# Interface edits in a minibinder against a Planctomycetota carboxypeptidase regulatory-like domain-containing protein

Target sequence: MPLRKLFFVTLLFVTLNGCSSRNPDWKETIPVTGVIHVDGEPAEGIHIKFHPKEGVDTDQTTETKAISDAEGKFTASTYELNDGAPVGEYTLTFEWLKLNPVSMQFGDDQLRGKYSKPDKSEHSVTVASGTPVDIGTIELKGKK

Starting 64-residue minibinder: QSAEERLLEELKKYMSDEYAEELAQMLIRMKKNGFSLEEVEKMMMKLMNHFVAKEIVRKYYASN

In silico complex, binder last:
């Protein structure tokens, strides 16, 4: 009579779904990434603002923003670092503020306001539920 | 490790070494000149998301 050992491995998986730790008052956010180039080169310190157009709840909670890193990469943040943007359509604006540590002030926009007006922006993004957004590379002109 | 060095290391998580050094110098100078926590937070929020700005500034102001 064969001896069978019944081996019960109770593997308690604590599955952490990405939405379970968020504040219940926060809107769903979708990851949004991209890369900024100025005059063909990665640009660090570009401030990206996401201005609501259609389908975005614009209550008083937060603005969706990003800043480009040393490789020109940015990730949108709304409620937490790198959590993305709420569903909807946005126009994007860009400002490149020079630091002035001695005067403790920011200099003028190095893009001279060319990309800072949402009503004149040629850059937009649509954010849809369940679909992370990669905007790709945004080419801006700094010297002209 | 000094509070200023910890500030610089924290900033380097989000930006290049050169950019972080310039920003750290700015924050250090503001604190030395008697800017309040709230004043520095407001300035930093012009550079980055308010969550990141507040965390960085509060951590630095709590350091000795």
């Amino acid at each position: 009579m064969p001896l069978r050992k019944l081996f019960f491995v109770t593997l308690l998986f604590v599955t952490l779904n990405g939405c379970s730790s968020r504040n219940p008052d926060w809107k769903e956010t979708i990851p949004v990434t991209g890369v900024i180039h100025v005059d063909g080169e990665p640009a660090e310190g570009i401030h990206i603002k996401f201005h609501p157009k259609e389908g975005v709840d614009t209550d008083q909670t937060t603005e969706t923003k990003a800043i480009s890193d040393a490789e020109g990469k940015f990730t949108a943040s709304t409620y937490e670092l790198n959590d993305g943007a709420p569903v909807g359509e946005y126009t994007l604006t860009f400002e490149w503020l020079k630091l002035n540590p001695v005067s403790m002030q920011f200099g003028d926009d190095q893009l001279r306001g060319k990309y800072s007006k949402p009503d004149k922006s040629e850059h937009s993004v649509t954010v849809a539920s369940g679909t992370p957004v990669d905007i790709g590379t945004i080419e801006l002109k700094g010297k002209k | 490790q000094s509070a200023e060095e910890r500030l610089l290391e924290e900033l380097k998580k989000y930006m290049s070494d050169e950019y972080a050094e310039e920003l750290a110098q700015m924050l250090i100078r503001m604190k030395k000149n008697g800017f309040s926590l709230e004043e520095v937070e407001k300035m930093m929020m012009k550079l980055m998301n308010h969550f990141v700005a507040k965390e960085i500034v509060r951590k630095y102001y709590a350091s000795n």

The site was formed mostly by target loops. In the starting complex, binder helices 2 and 3 lay against a largely nonpolar target stretch comprising Leu99, Pro101, Met104 and Phe106. Binder Ser16 and Tyr19 met target Glu44, while binder residues around the start of helix 4 met target Ser77, Glu80 and Leu81.

All structures and effects on binding described here were computed, and none was measured. Each step edited the current lead, initially the starting design, and was compared with it.

## Helices 3 and 4 and the Ser16 loop

In step 1, K46M/H50E left predicted affinity about the same, and the starting design remained the lead. Binder Met46 rested against target Phe106 as Lys46 had, plausibly because both offer a long aliphatic chain to the ring. Binder His50 had lacked a consistent partner, and Glu50 only grazed target Thr62. Small contacts shifted elsewhere without net benefit.

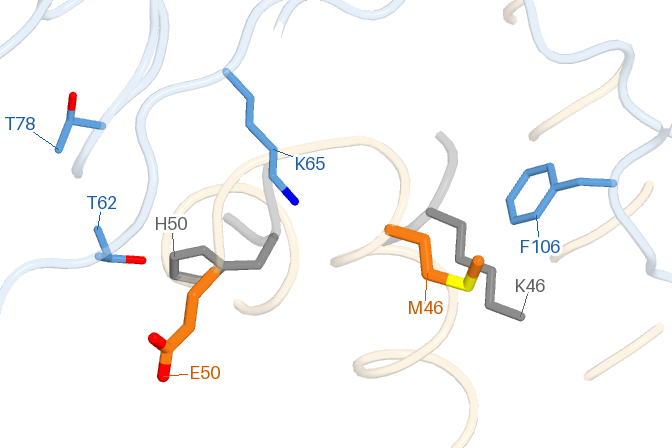
K46M/H50E with target Thr62, Lys65, Thr78 and Phe106; in the close-ups, old side chains are gray, new ones orange and target residues blue. Only one of the repeated predictions is pictured each time, with dashes for its possible hydrogen bonds; only those that persist from model to model count as bonds in the text.

S16A, in step 2, also made little difference to predicted binding and was not kept. Binder Ser16 had hydrogen-bonded to target Glu44 through both backbone and side chain, whereas Ala16 lay against target Asp69. Binder Tyr19 left Glu44 and formed a hydrogen bond to target His47, which may have offset the loss.

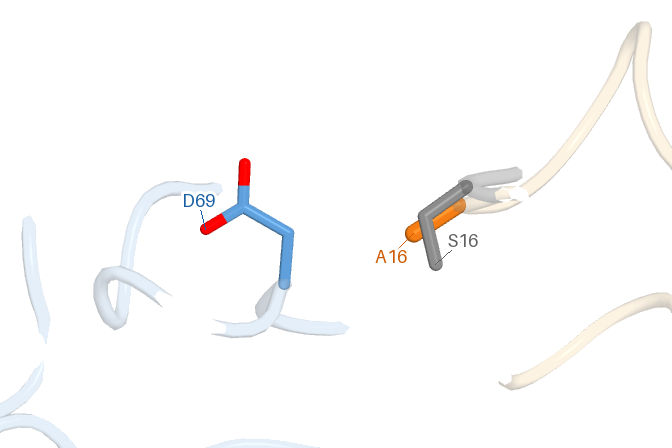
S16A beside target Asp69, with the old binder superimposed on the new pose.

Step 3, S16V, was predicted to diminish binding and was discarded. The variant could not be placed reliably on the target. Since alanine had been tolerated, loss of the serine hydroxyl seemed an insufficient explanation. The branched valine may have crowded this loop near target Glu44.

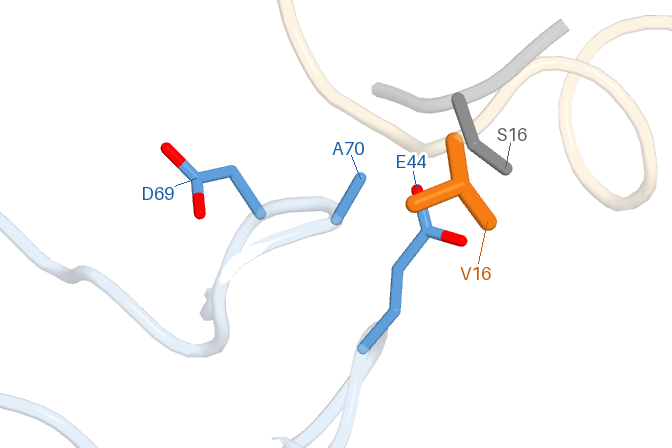
S16V near target Glu44, Asp69 and Ala70, with the variant superimposed on the earlier design's pose.

## Contacts with target Glu44, Pro101 and the Ser77–Leu81 loop

Predicted affinity was higher with Y19R/N49D in step 4, and this design became the current lead. In binder helix 2, Tyr19 had touched target Glu44, Gly45 and Leu99, while Arg19 kept only Glu44, whose negative charge could suit an arginine. In the loop before helix 4, binder Asn49 had contacted target Ser77, and Asp49 met target Leu81 instead. Binder Phe51 gained a contact with Ser77. The step did not separate the contributions of the two edits.

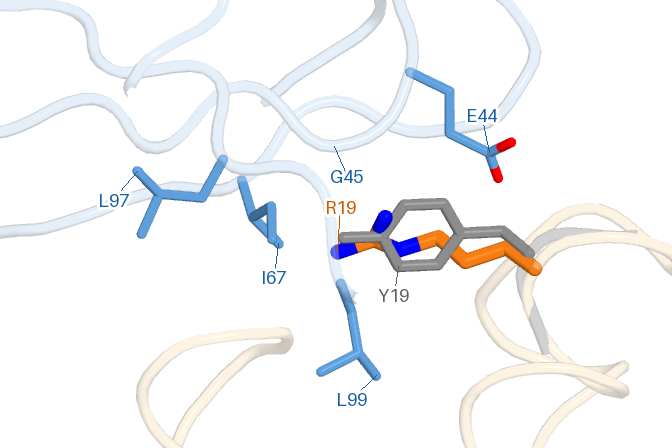
Y19R with target Glu44, Gly45, Ile67, Leu97 and Leu99.

In step 5, R29N/F51I was predicted to boost binding greatly, and both edits were carried forward. In the lead, binder Arg29 had only brushed target Pro101, Val102 and Met104. The shorter Asn29 hydrogen-bonded to the Pro101 backbone and lay against Met104, suggesting that its amide suited that distance. In helix 4, binder Phe51 had spanned target Ser77 through Glu80, while the smaller Ile51 settled on Tyr79 and Glu80.

Binder Glu22 and Leu23 also gained contacts with target Leu99, and binder Gln25 with target Pro101. Helix 2 thus appeared better seated, although neither edit could be credited alone.

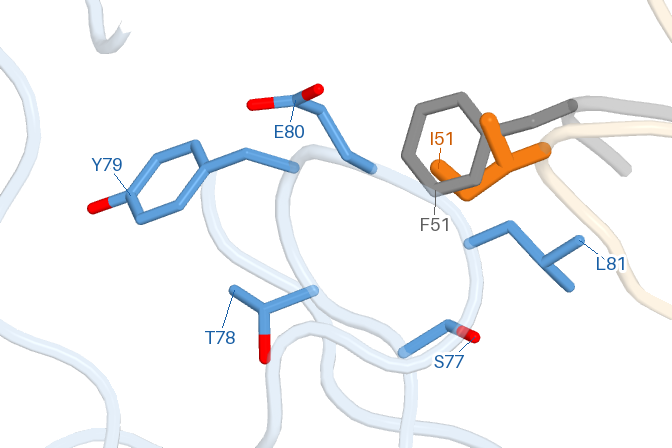
F51I against target Ser77, Thr78, Tyr79, Glu80 and Leu81.

The reversion R19Y, in step 6, was strongly disfavored by the calculation, so Arg19 stayed. Binder Arg19 had contacted target Glu44, and with tyrosine restored no dependable binding pose emerged. This isolated the value of arginine in the current lead, possibly as a partner for the acid. Tyrosine had been compatible with the starting pose, so its cost evidently depended on the other edits.

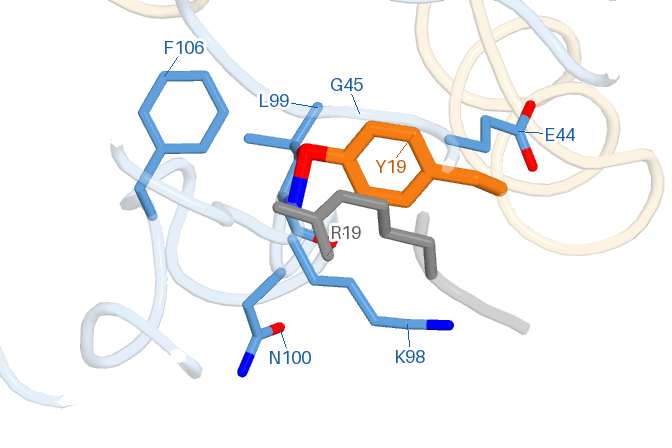
R19Y with target Glu44, Gly45, Lys98, Leu99, Asn100 and Phe106.

## Around target Leu99–Phe106 and Glu44

Step 7 introduced M43K, which raised predicted affinity and gave a new lead. In binder helix 3, both Met43 and Lys43 lay against target Phe106. Lysine can preserve aliphatic contact with a ring while leaving its charged tip in solvent, but the unchanged contacts did not explain the gain.

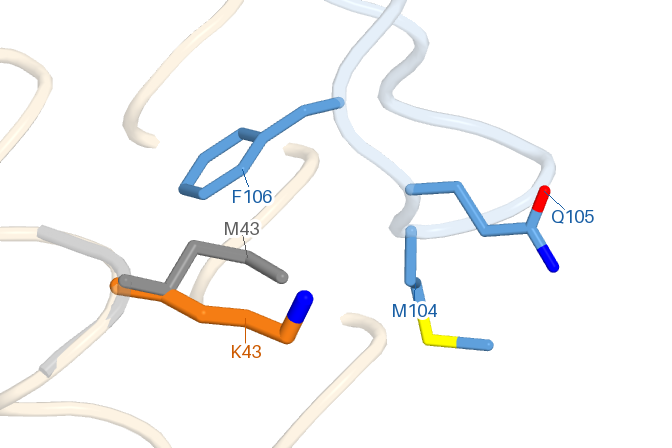
M43K beside target Met104, Gln105 and Phe106.

The calculation was indifferent to Q25E in step 8, and the lead was unchanged. Gln25 and Glu25 in binder helix 2 both touched target Pro101. The two side chains have nearly the same shape, and this contact apparently tolerated a negative charge.

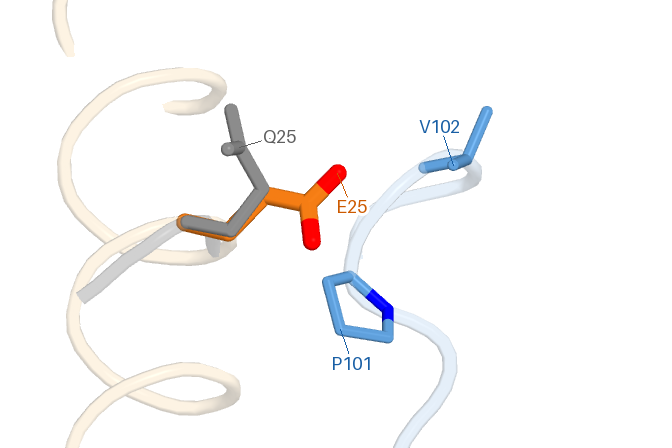
Q25E beside target Pro101 and Val102.

With M15A, in step 9, predicted binding again stayed level, and the edit was not adopted. Binder Met15, in the loop before helix 2, had made only marginal contact with target Glu44, as did Ala15. The long side chain seemed to add little to the interface.

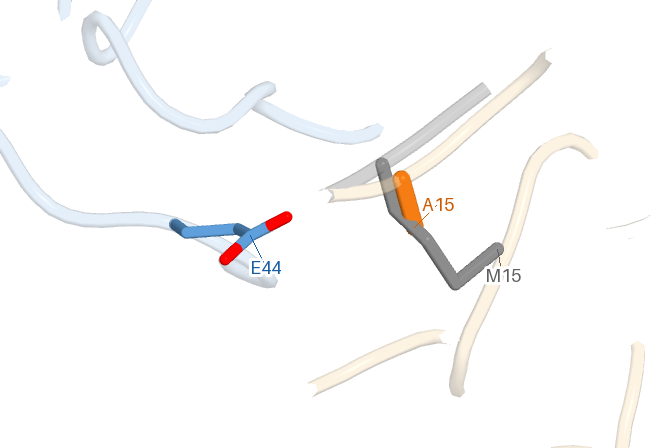
M15A near target Glu44.

In step 10, L23F lowered predicted affinity sharply and was rejected. Phe23 in binder helix 2 still contacted target Leu99, as Leu23 had. However, binder Glu22 lost Leu99, binder Lys46 lost target Leu97, and binder Asp49 lost a hydrogen bond that it had by then formed to target Ser77. These scattered losses suggested that the larger ring shifted the binder on the site.

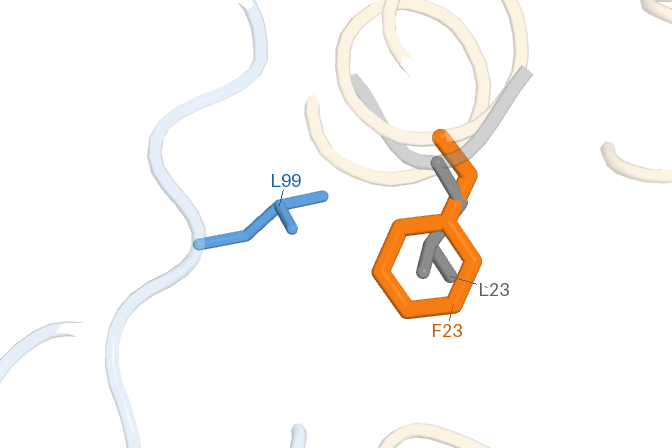
L23F against target Leu99.

## The binder loops and the flanks of helices 2 and 4

F35Y/D49G, in step 11, was predicted to diminish binding severely and was dropped. The complex could no longer be modelled with confidence. Binder Phe35 had rested on target Met104, while binder Asp49 had hydrogen-bonded to target Ser77 and touched Leu81. Tyrosine added a hydroxyl at a nonpolar contact, and glycine removed a hydrogen-bonding side chain and probably loosened the loop. Either could have been responsible.

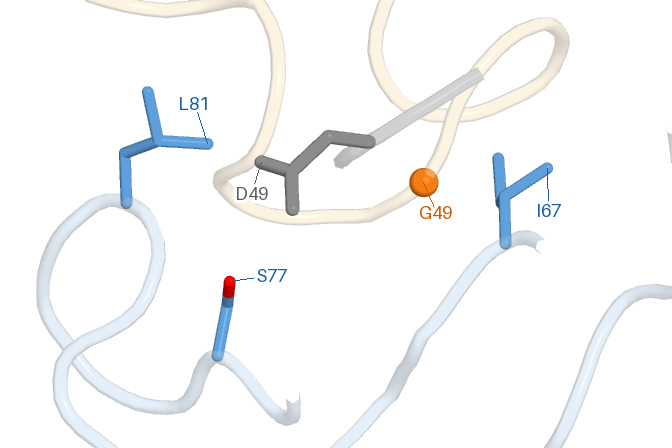
D49G with target Ile67, Ser77 and Leu81.

Step 12, E22Q, had no appreciable effect on predicted affinity, and Glu22 was retained. In binder helix 2, Glu22 had contacted target Leu99, and Gln22 reached both Leu99 and Pro101. The negative charge appeared dispensable beside these nonpolar residues.

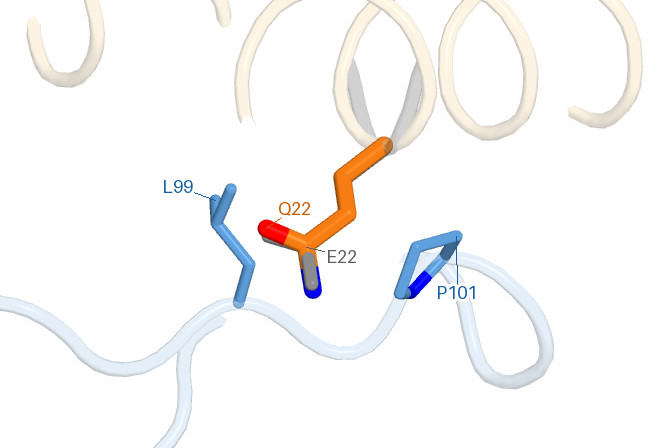
E22Q with target Leu99 and Pro101.

The calculation heavily disfavored E22D/I51K in step 13, and the current lead stood. The variant had no well-defined position on the target. Aspartate shortened the binder side chain that had reached target Leu99, and it also forms helices less readily than glutamate. Lysine replaced the compact, nonpolar binder Ile51 against target Tyr79 and Glu80. A possible attraction to Glu80 did not rescue the pair, and the cost could not be assigned to one edit.

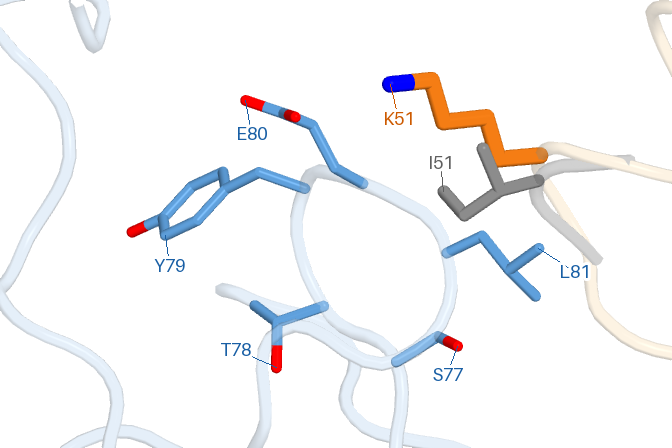
I51K near target Ser77 through Leu81, with the variant superimposed on the earlier design's pose.

Predicted binding was essentially unchanged by Q25H in step 14, which was not carried forward. Binder His25 did not maintain the contact that Gln25 had made with target Pro101. Binder Glu22 also lost target Leu99, while binder Leu47 gained target Leu97. Together with Q25E, this suggested that position 25 was peripheral.

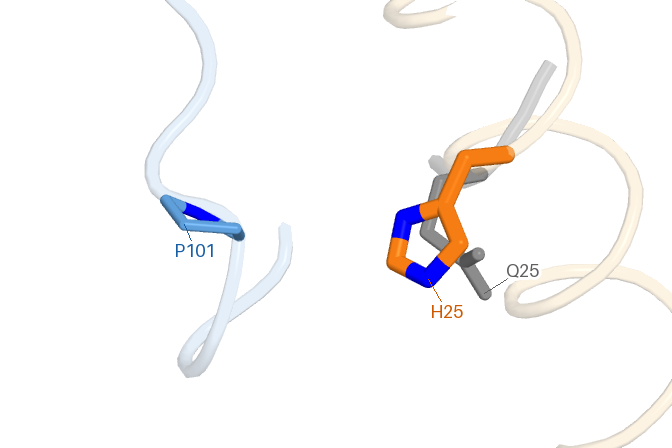
Q25H near target Pro101.

## Helix 3 and the helix 3–4 junction

In step 15, predicted affinity was much lower with K46D/D49K, and the variant was set aside. No credible pose was obtained. Binder Lys46 had extended across target His47, Leu97 and Phe106, a surface that a short aspartate would probably cover poorly. At binder position 49, lysine removed the carboxylate available to accept a hydrogen bond from target Ser77. Exchanging the charges preserved the binder's net charge, which pointed to side-chain shape or charge placement as the cause.

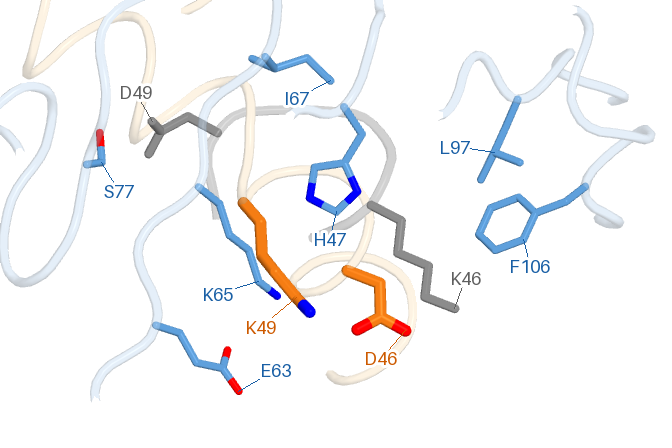
K46D/D49K near target His47, Lys65, Ser77, Leu97 and Phe106, with the variant superimposed on the earlier design's pose.

L47I/V52T, in step 16, was likewise predicted to diminish binding greatly, and the lead was kept. The binder's placement became uncertain. Binder Leu47 had contacted target Leu99 and Phe106, and binder Val52 had contacted target Leu81. Isoleucine branches closer to the backbone than leucine and may have fitted poorly, while threonine put a hydroxyl into a nonpolar contact. Both edits nearly conserved size, and neither was tested alone.

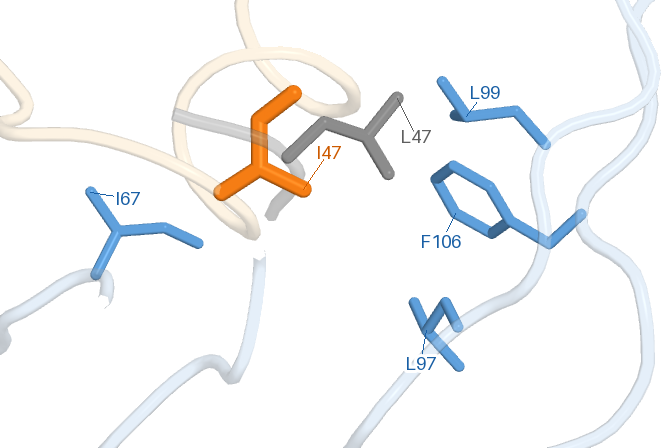
L47I near target Ile67, Leu97, Leu99 and Phe106, with the variant superimposed on the earlier design's pose.

## The target-facing side of helix 2

Step 17, M26G, was favored by the calculation and became the current lead. Binder Met26 had lain against target Pro101, Met104 and Gln105, whereas Gly26 only skimmed target Leu99. Binder Glu22, Leu23 and Gln25 lost their target contacts as well. In exchange, binder Lys43 hydrogen-bonded to the backbone of target Met104, and binder Leu47 reached target Leu97. Removing the methionine may have let the target loop settle against helix 3, outweighing both the lost packing and glycine's usual cost in a helix.

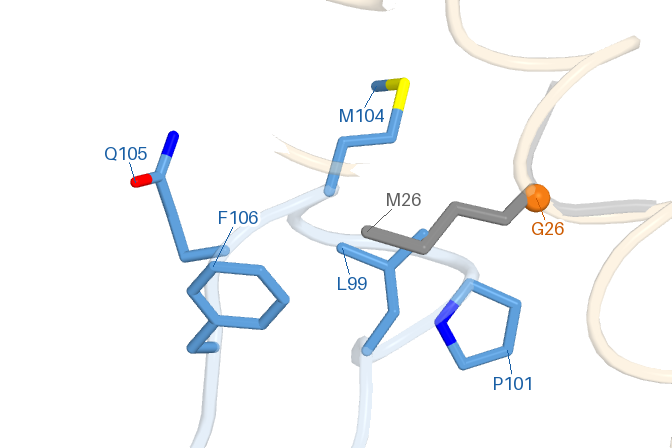
M26G with target Leu99, Pro101, Met104, Gln105 and Phe106.

In step 18, R19L produced a large drop in predicted affinity and was not kept. Binder Arg19 had still contacted target Glu44, and the leucine variant found no convincing pose. An aromatic and an aliphatic replacement had now both fared poorly, consistent with a preference for a long, positively charged side chain beside this acid.

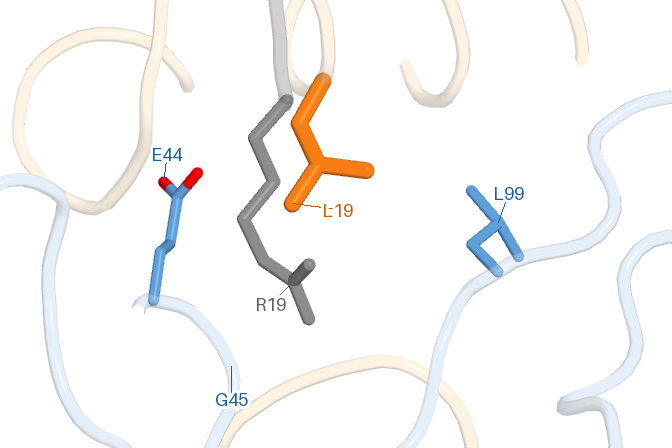
R19L with target Glu44, Gly45 and Leu99.

## The resulting complex

The best design overall came from step 17 and carried Y19R/M26G/R29N/M43K/N49D/F51I. Its predicted affinity was much higher than that of the starting design, and its interface was modelled with confidence.

Final sequence: QSAEERLLEELKKYMSDERAEELAQGLINMKKNGFSLEEVEKKMMKLMDHIVAKEIVRKYYASN

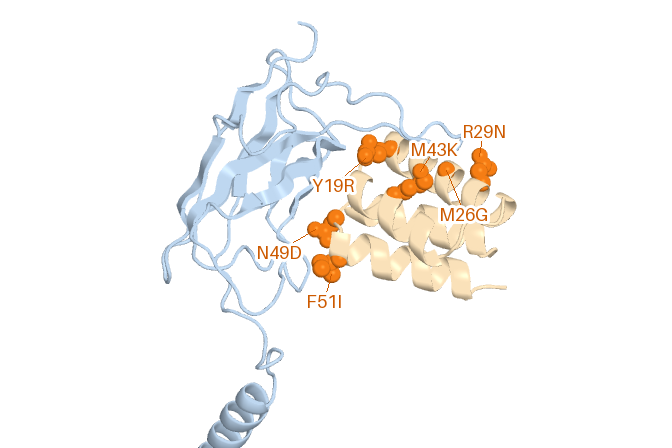
The whole final complex, with the target in pale blue, the binder in pale orange and side chains that differ from the start as orange spheres.

## What the predictions favored at this site

The predictions favored a nonpolar center with well-placed polar contacts around it. Binder Leu47 and the long chains of Lys43 and Lys46 covered target Leu97, Leu99 and Phe106, while binder Met30, Asn33 and Phe35 lay against target Met104. Lysine was preferred to methionine at binder position 43, and glycine to methionine at 26. Binder Lys43 and Asn29 hydrogen-bonded to the backbone of this target loop.

At target Glu44, the calculation favored binder Arg19 and a small residue, serine or alanine, at position 16. At the target Ser77–Leu81 loop, the best design used Asp49 and His50 for hydrogen bonds to Ser77, and the compact, nonpolar Ile51 and Val52 against Tyr79, Glu80 and Leu81. Support for binder Asn29, Asp49 and Ile51 came only from paired edits. Binder positions 15 and 25 tolerated the replacements tried, and position 22 accepted glutamine.

The predictions argued against valine at binder position 16, tyrosine or leucine at 19, and phenylalanine at 23. They also disfavored F35Y/D49G, E22D/I51K, K46D/D49K and L47I/V52T as pairs. Overall, they favored side chains that seemed to let both helices sit well on the target loops, even where this meant a smaller residue with less contact of its own.